Our target is a SUI1 domain-containing protein.

Target sequence: MAKKAASFAALGGLVFSTDAGRHCPDCRQPVDACTCKQTVIPAGDGIARVRRESKGRGGKTVTTITGVPLAEDALKDLATTLKKRCGTGGALKDGIIEIQGDHVELLLAELIKHGFKAKKSGG

Starting minibinder: GNHNYYEIREIKMDIFMDLQEEANPELKKEAKKRGKSIDKVMELQSKYMQMFMDGDYDEAIEGFKKDREDLMEEIKQ

Every structure and outcome here is computed rather than measured, so real binding may differ.

## Variant 1

We begin with M17R+E21K, which is predicted to bind more weakly than the starting design. Met17 and Glu21, on the binder's first helix, both rest against the target's Lys60. The variant cannot be placed reliably, but two new positive charges beside a lysine suggest repulsion. The starting design remains the current lead.

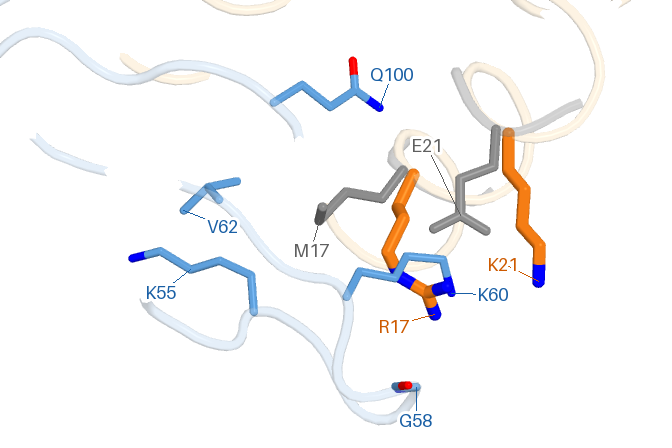
M17R+E21K is laid onto the earlier pose, with old side chains gray, new ones orange, and target residues, including Lys60, blue. Here and below, any dashes link polar atoms that lie close in one sampled model; the discussion ignores those that don't recur across predictions.

## Variant 2

Next comes N24R+M49F, and it is far superior by the score. Binder Asn24 only grazes target Gln100, whereas the longer Arg24 hydrogen-bonds to it and lies against target Thr88. On the second helix, Met49 covers the target's Gly89, Gly90 and Gln100; Phe49 gives up Gly89 but adds Val62, Ala91 and Glu98.

A flat ring plausibly suits a strand surface left open by glycine, though either mutation could drive the gain. Nearby, binder Met17 and Gln20 pick up target Gln100, while binder Glu21 and Gln45 lose contacts. We carry both mutations forward.

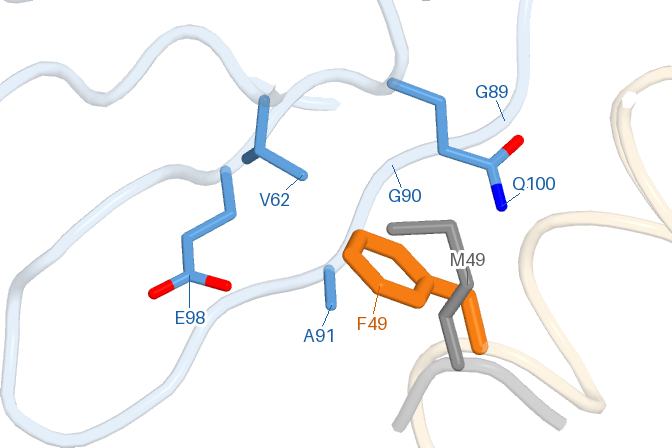
M49F is shown with target Val62, Gly90, Ala91, Glu98 and Gln100.

## Variant 3

With D14A+Q45D, the design is predicted to bind far more weakly than the current lead. Binder Asp14 hydrogen-bonds to the backbone of target loop residues Arg57 and Gly58, while binder Gln45 hardly meets the target. Alanine cannot make those bonds, and aspartate brings a charge to the interface, but without a trustworthy structure the cause stays open.

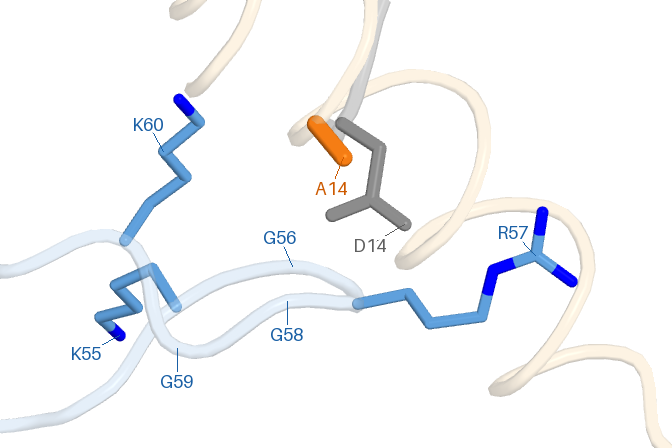
D14A appears beside the target loop at Gly56, Arg57 and Gly58.

## Variant 4

I11L+Q50L is inferior by the score. Binder position 11 just brushes target Arg57 either way. Leu50 still touches target Ala91, but lacks the amide with which Gln50 hydrogen-bonds to the backbone of target Leu92. That lost bond to the strand is the likelier cost.

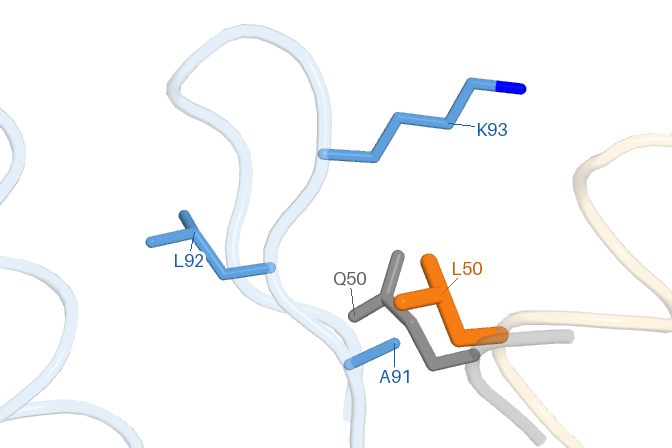
Q50L is shown with target Ala91, Leu92 and Lys93.

## Variant 5

Now take R24L+S46N, which is predicted to bind much more weakly. No dependable complex emerges, so we reason from the current lead. Leucine cannot reproduce Arg24's bond to target Gln100. Binder Ser46 bonds to target Lys83 and the Gly90 backbone, in a spot that may be too tight for asparagine.

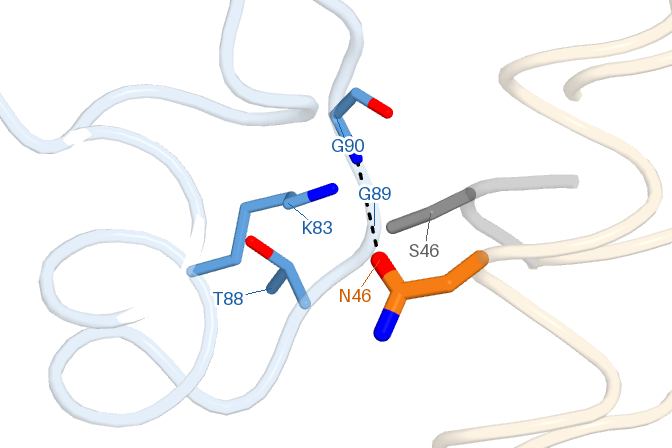
S46N appears with target Lys83, Thr88 and Gly90.

## Variant 6

By the score, I38V+Q45M is inferior. Binder position 38, in a loop, has no lasting target contact, and position 45 skims target Gly89 and Gln100 before and after. Binder Met53 gains target Ala91, while binder Met42 loses target Lys84. These shifts do not clearly explain the decline.

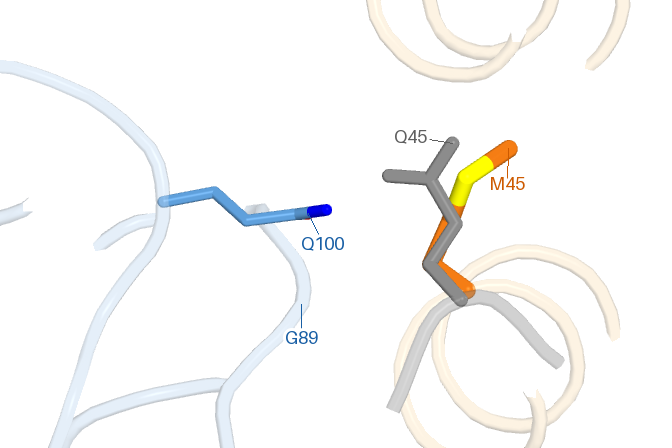
Q45M is shown near target Gly89 and Gln100.

## Variant 7

The triple mutation E10Q+M53Q+D54W is predicted to bind far more weakly. In the current lead, binder Glu10 bonds to the backbone of target Gly56, Met53 bonds through its own backbone to target Lys93, and Asp54 sits at that lysine's edge. Removing two acids near a basic surface may hurt, as may tryptophan's bulk, but the variant's placement is uncertain.

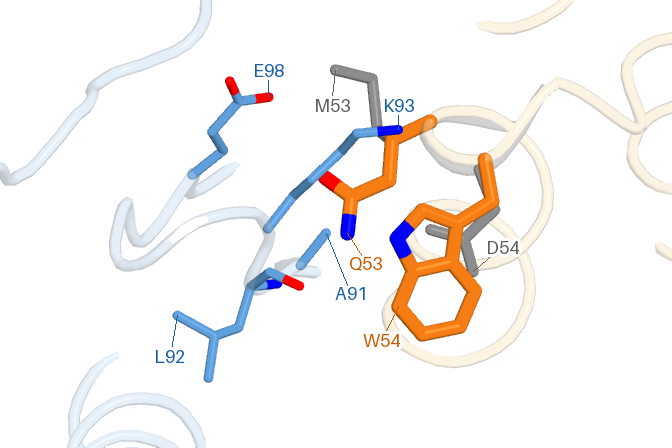
M53Q+D54W is overlaid on the earlier pose beside target Ala91, Lys93 and Glu98.

## Variant 8

Y5E+R24N+Q45S comes out inferior by the score. Binder position 5 makes no stable target contact, and position 45 stays marginal. Returning to Asn24 gives up target Thr88 and Gln100, and binder Ser46 also loses its bond to target Lys83. The shorter reach at 24 probably contributes.

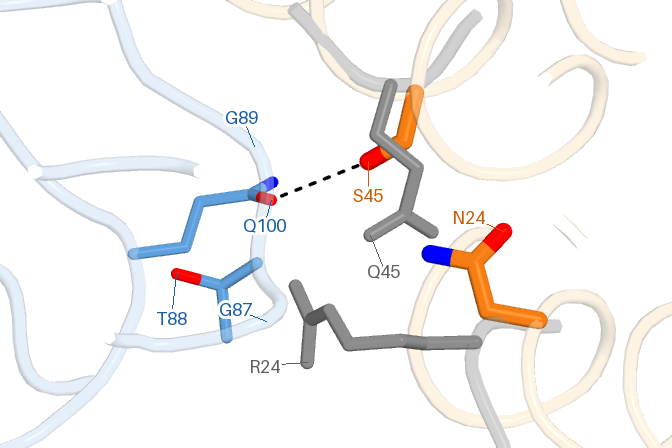
R24N+Q45S appears with target Thr88, Gly89 and Gln100.

## Variant 9

What about R24Q+Q50L? It is predicted to bind much more weakly, and no clear binding geometry results. Leu50 cannot bond to the backbone of target Leu92, and Gln24 may fall short of target Gln100, so both helices could be losing an anchor at once.

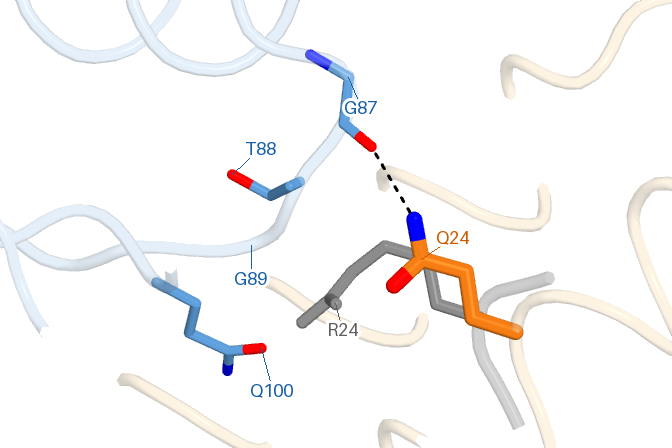
R24Q is shown with target Gly87, Thr88 and Gln100.

## Variant 10

Q20Y+M42A is far inferior by the score. Binder Gln20 hydrogen-bonds to target Gln100, and Met42 lies across the target's Lys84, Gly87 and Thr88, where a helix runs into a loop. Alanine may leave that patch uncovered, and tyrosine may crowd Gln100, though we have no reliable structure to check.

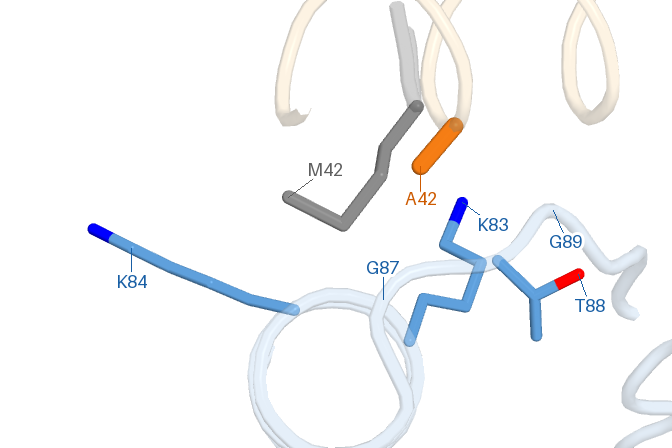
M42A appears beside target Lys84, Gly87 and Thr88.

## Variant 11

With M17S+F49I, we get a design predicted to bind far more weakly. Binder Met17 touches target Lys60 and Gln100, while Phe49 covers the strands around target Gly90. The new contacts are unresolved, but both replacements are smaller and probably supply less packing surface.

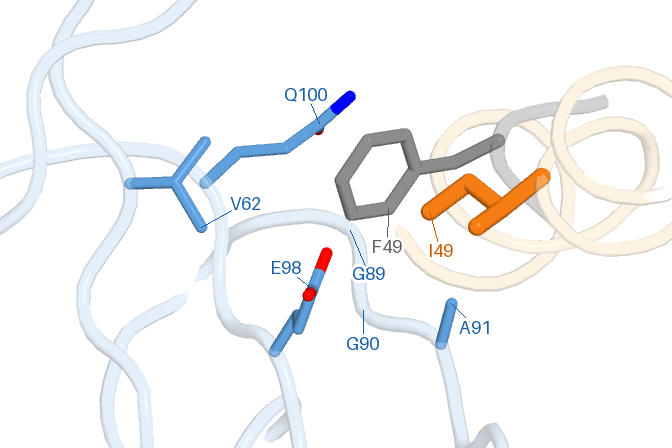
F49I is laid onto the earlier pose by target Val62, Gly90 and Gln100.

## Variant 12

R24T+E43L+S46W is inferior by the score, and by a wide margin. Binder Glu43 has no persistent target contact, but Arg24 and Ser46 both supply hydrogen bonds. Although the variant has no convincing fit to inspect, threonine seems too short to reach target Gln100, and tryptophan too large for the space by target Lys83 and Gly90.

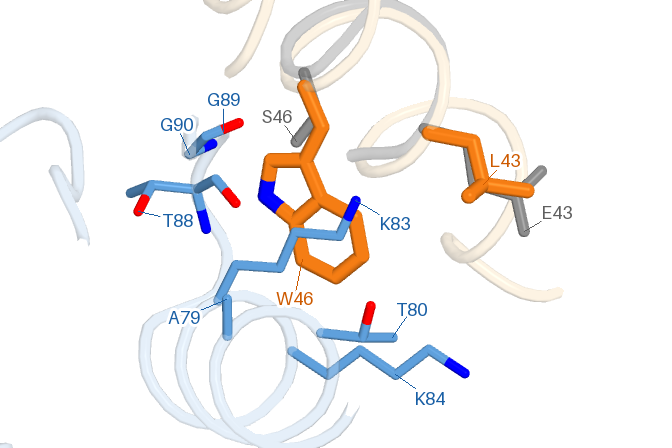
E43L+S46W is overlaid on the earlier pose near target Thr80, Lys83 and Gly90.

## Variant 13

M42E+S46R is predicted to bind much more weakly. Glutamate puts a charge where Met42 offers nonpolar packing against target Lys84, Gly87 and Thr88. Arginine replaces a compact hydrogen-bond partner of target Lys83 with a long, like-charged chain. Either could explain why the variant finds no settled position.

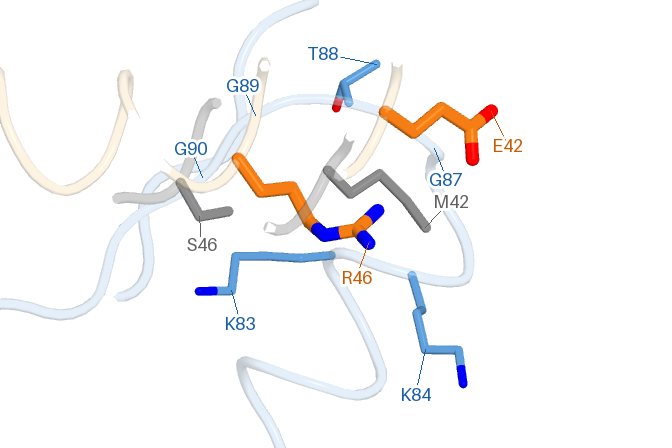
M42E+S46R is shown with target Lys83, Lys84 and Thr88.

## Variant 14

Now consider D14A+K40E+M42I, which is predicted to bind far more tightly. Ile42 retains methionine's contacts with target Lys84, Gly87 and Thr88 and adds Lys83, so the branched side chain may fit this corner better. Glu40, like Lys40, makes no regular contact, though its negative charge could suit the lysine-rich target.

Ala14 stays against target Gly56 and Arg57 but loses aspartate's hydrogen bonds, which are evidently dispensable here. That casts suspicion on Q45D in variant 3. We cannot divide the credit, and all three mutations enter the current lead.

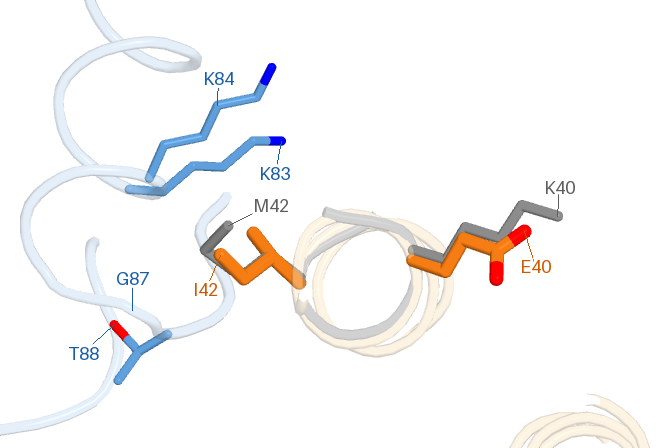
K40E+M42I appears with target Lys83, Lys84, Gly87 and Thr88.

## Variant 15

Against this new lead, I42M+S46N is far inferior by the score. Ile42 and Ser46 both meet target Lys83, and the altered binder cannot be positioned with any certainty. Each replacement of Ser46 so far accompanies a large drop, suggesting a need for a small polar residue, though none occurs alone.

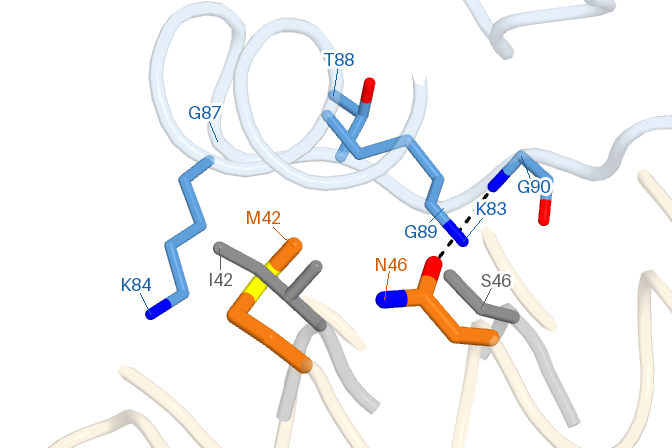
I42M+S46N is shown beside target Lys83, Lys84 and Gly90.

## Variant 16

E21F+R24M+K28R is predicted to bind far more weakly. Phe21 still leans on target Lys60 but forfeits the salt bridge Glu21 makes in the current lead. Met24 loses target Thr88 and Gln100, while Arg28 preserves lysine's bond to the backbone of target Gly87. The lost polar pairings seem to outweigh gains elsewhere, such as a bond from binder Gln45 to target Thr88.

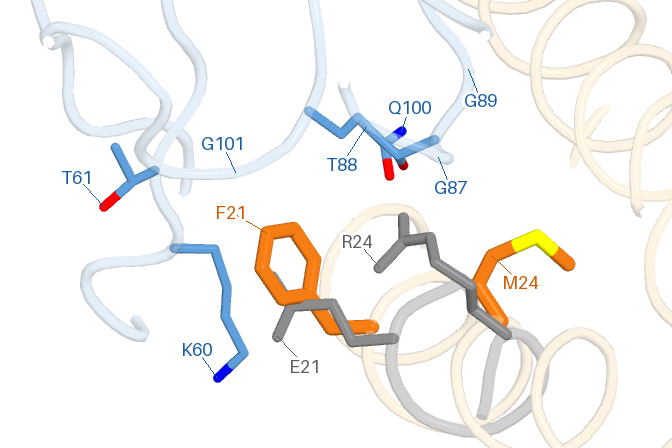
E21F+R24M appears with target Lys60, Thr88 and Gln100.

## Variant 17

A14D+D18E is superior by the score. Restoring Asp14 recovers the hydrogen bonds to the backbone of target Arg57 and Gly58; a carboxylate is a natural partner for a loop's exposed amides. Glu18 keeps Asp18's salt bridge to target Lys60 with a longer reach. The recovered bonds are the visible explanation, though Glu18 may help too. We keep both mutations.

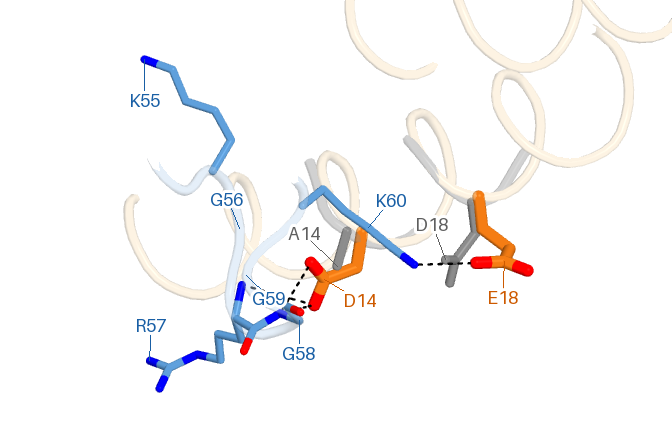
A14D+D18E is shown with target Arg57, Gly58 and Lys60.

## Variant 18

With I42M+Q50R, the binder is predicted to bind much more weakly, and its orientation becomes doubtful. Methionine may surrender isoleucine's fit against target Lys83. Arginine may disrupt Gln50's bond to the backbone of target Leu92 while bringing positive charge near target Lys93.

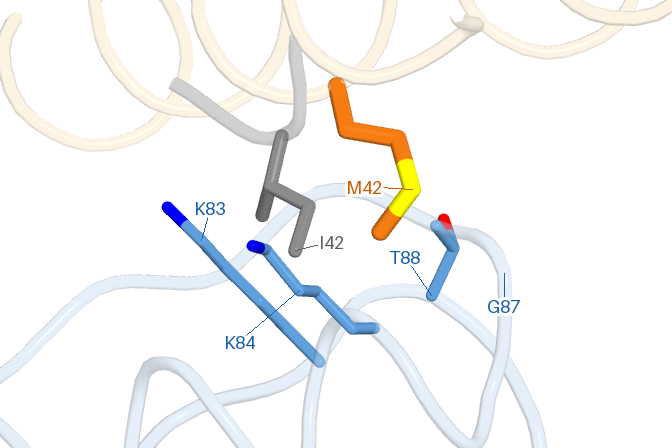
I42M appears beside target Lys83, Lys84, Gly87 and Thr88.

## Variant 19

By the score, D39T+F49L is far inferior. Thr39 loses Asp39's salt bridge to target Lys84. Leu49 keeps target Gly90, Ala91 and Gln100 but, unlike the ring, misses Glu98. Binder Glu10 and Gln20 also lose hydrogen bonds, and new ones from binder Arg24 and Gln45 apparently do not compensate. The current lead stands.

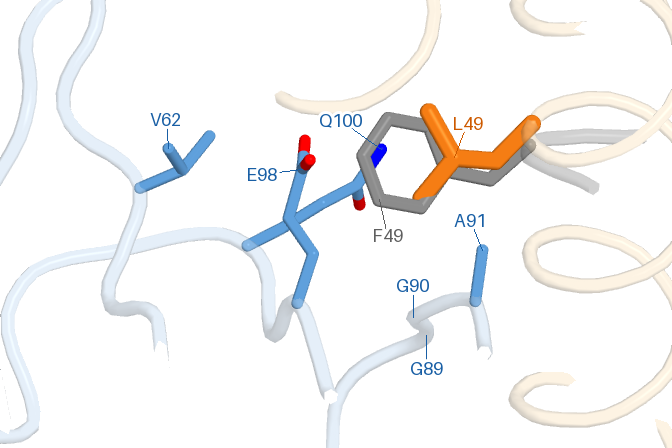
F49L is shown with target Gly90, Ala91, Glu98 and Gln100.

## The design and its lessons

The best design overall is variant 17, which carries D18E+N24R+K40E+M42I+M49F and is predicted to bind far more tightly than the start.

Final sequence: GNHNYYEIREIKMDIFMELQEEARPELKKEAKKRGKSIDEVIELQSKYFQMFMDGDYDEAIEGFKKDREDLMEEIKQ

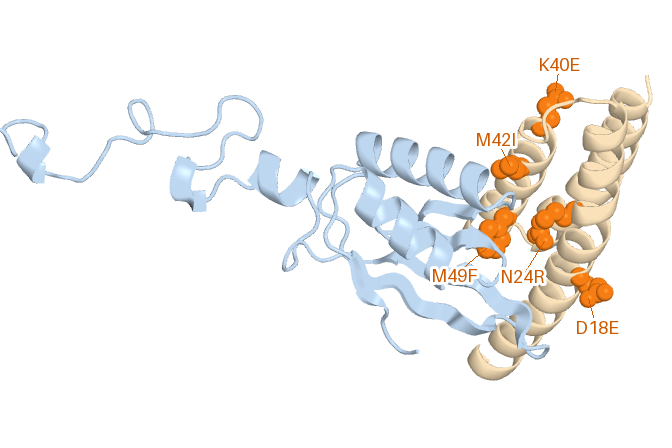
The whole final complex shows the target in pale blue and the binder in pale orange, with side chains that differ from the start as orange spheres.

So what does this target want? On the binder's first helix, the predictions favor acids facing the target's basic loop region: Glu7 pairs with Arg57, Glu10 and Asp14 bond to the loop backbone, and Glu18 and Glu21 pair with Lys60. Binder Met13 and Met17 add packing, while Gln20 and a long Arg24 bond to target Gln100.

On the second helix, they favor an acid at 39 for target Lys84, a branched nonpolar residue at 42, a small serine at 46, an aromatic ring at 49 over target Gly90, and glutamine at 50 for the backbone of target Leu92.

Because the mutations come in groups, these preferences are inferences. Still, the predictions argue against positive charges beside target Lys60, shorter residues at binder position 24, extra bulk at 46, aliphatic replacements for Phe49, and swapping a hydrogen bond at 50 for nonpolar contact alone.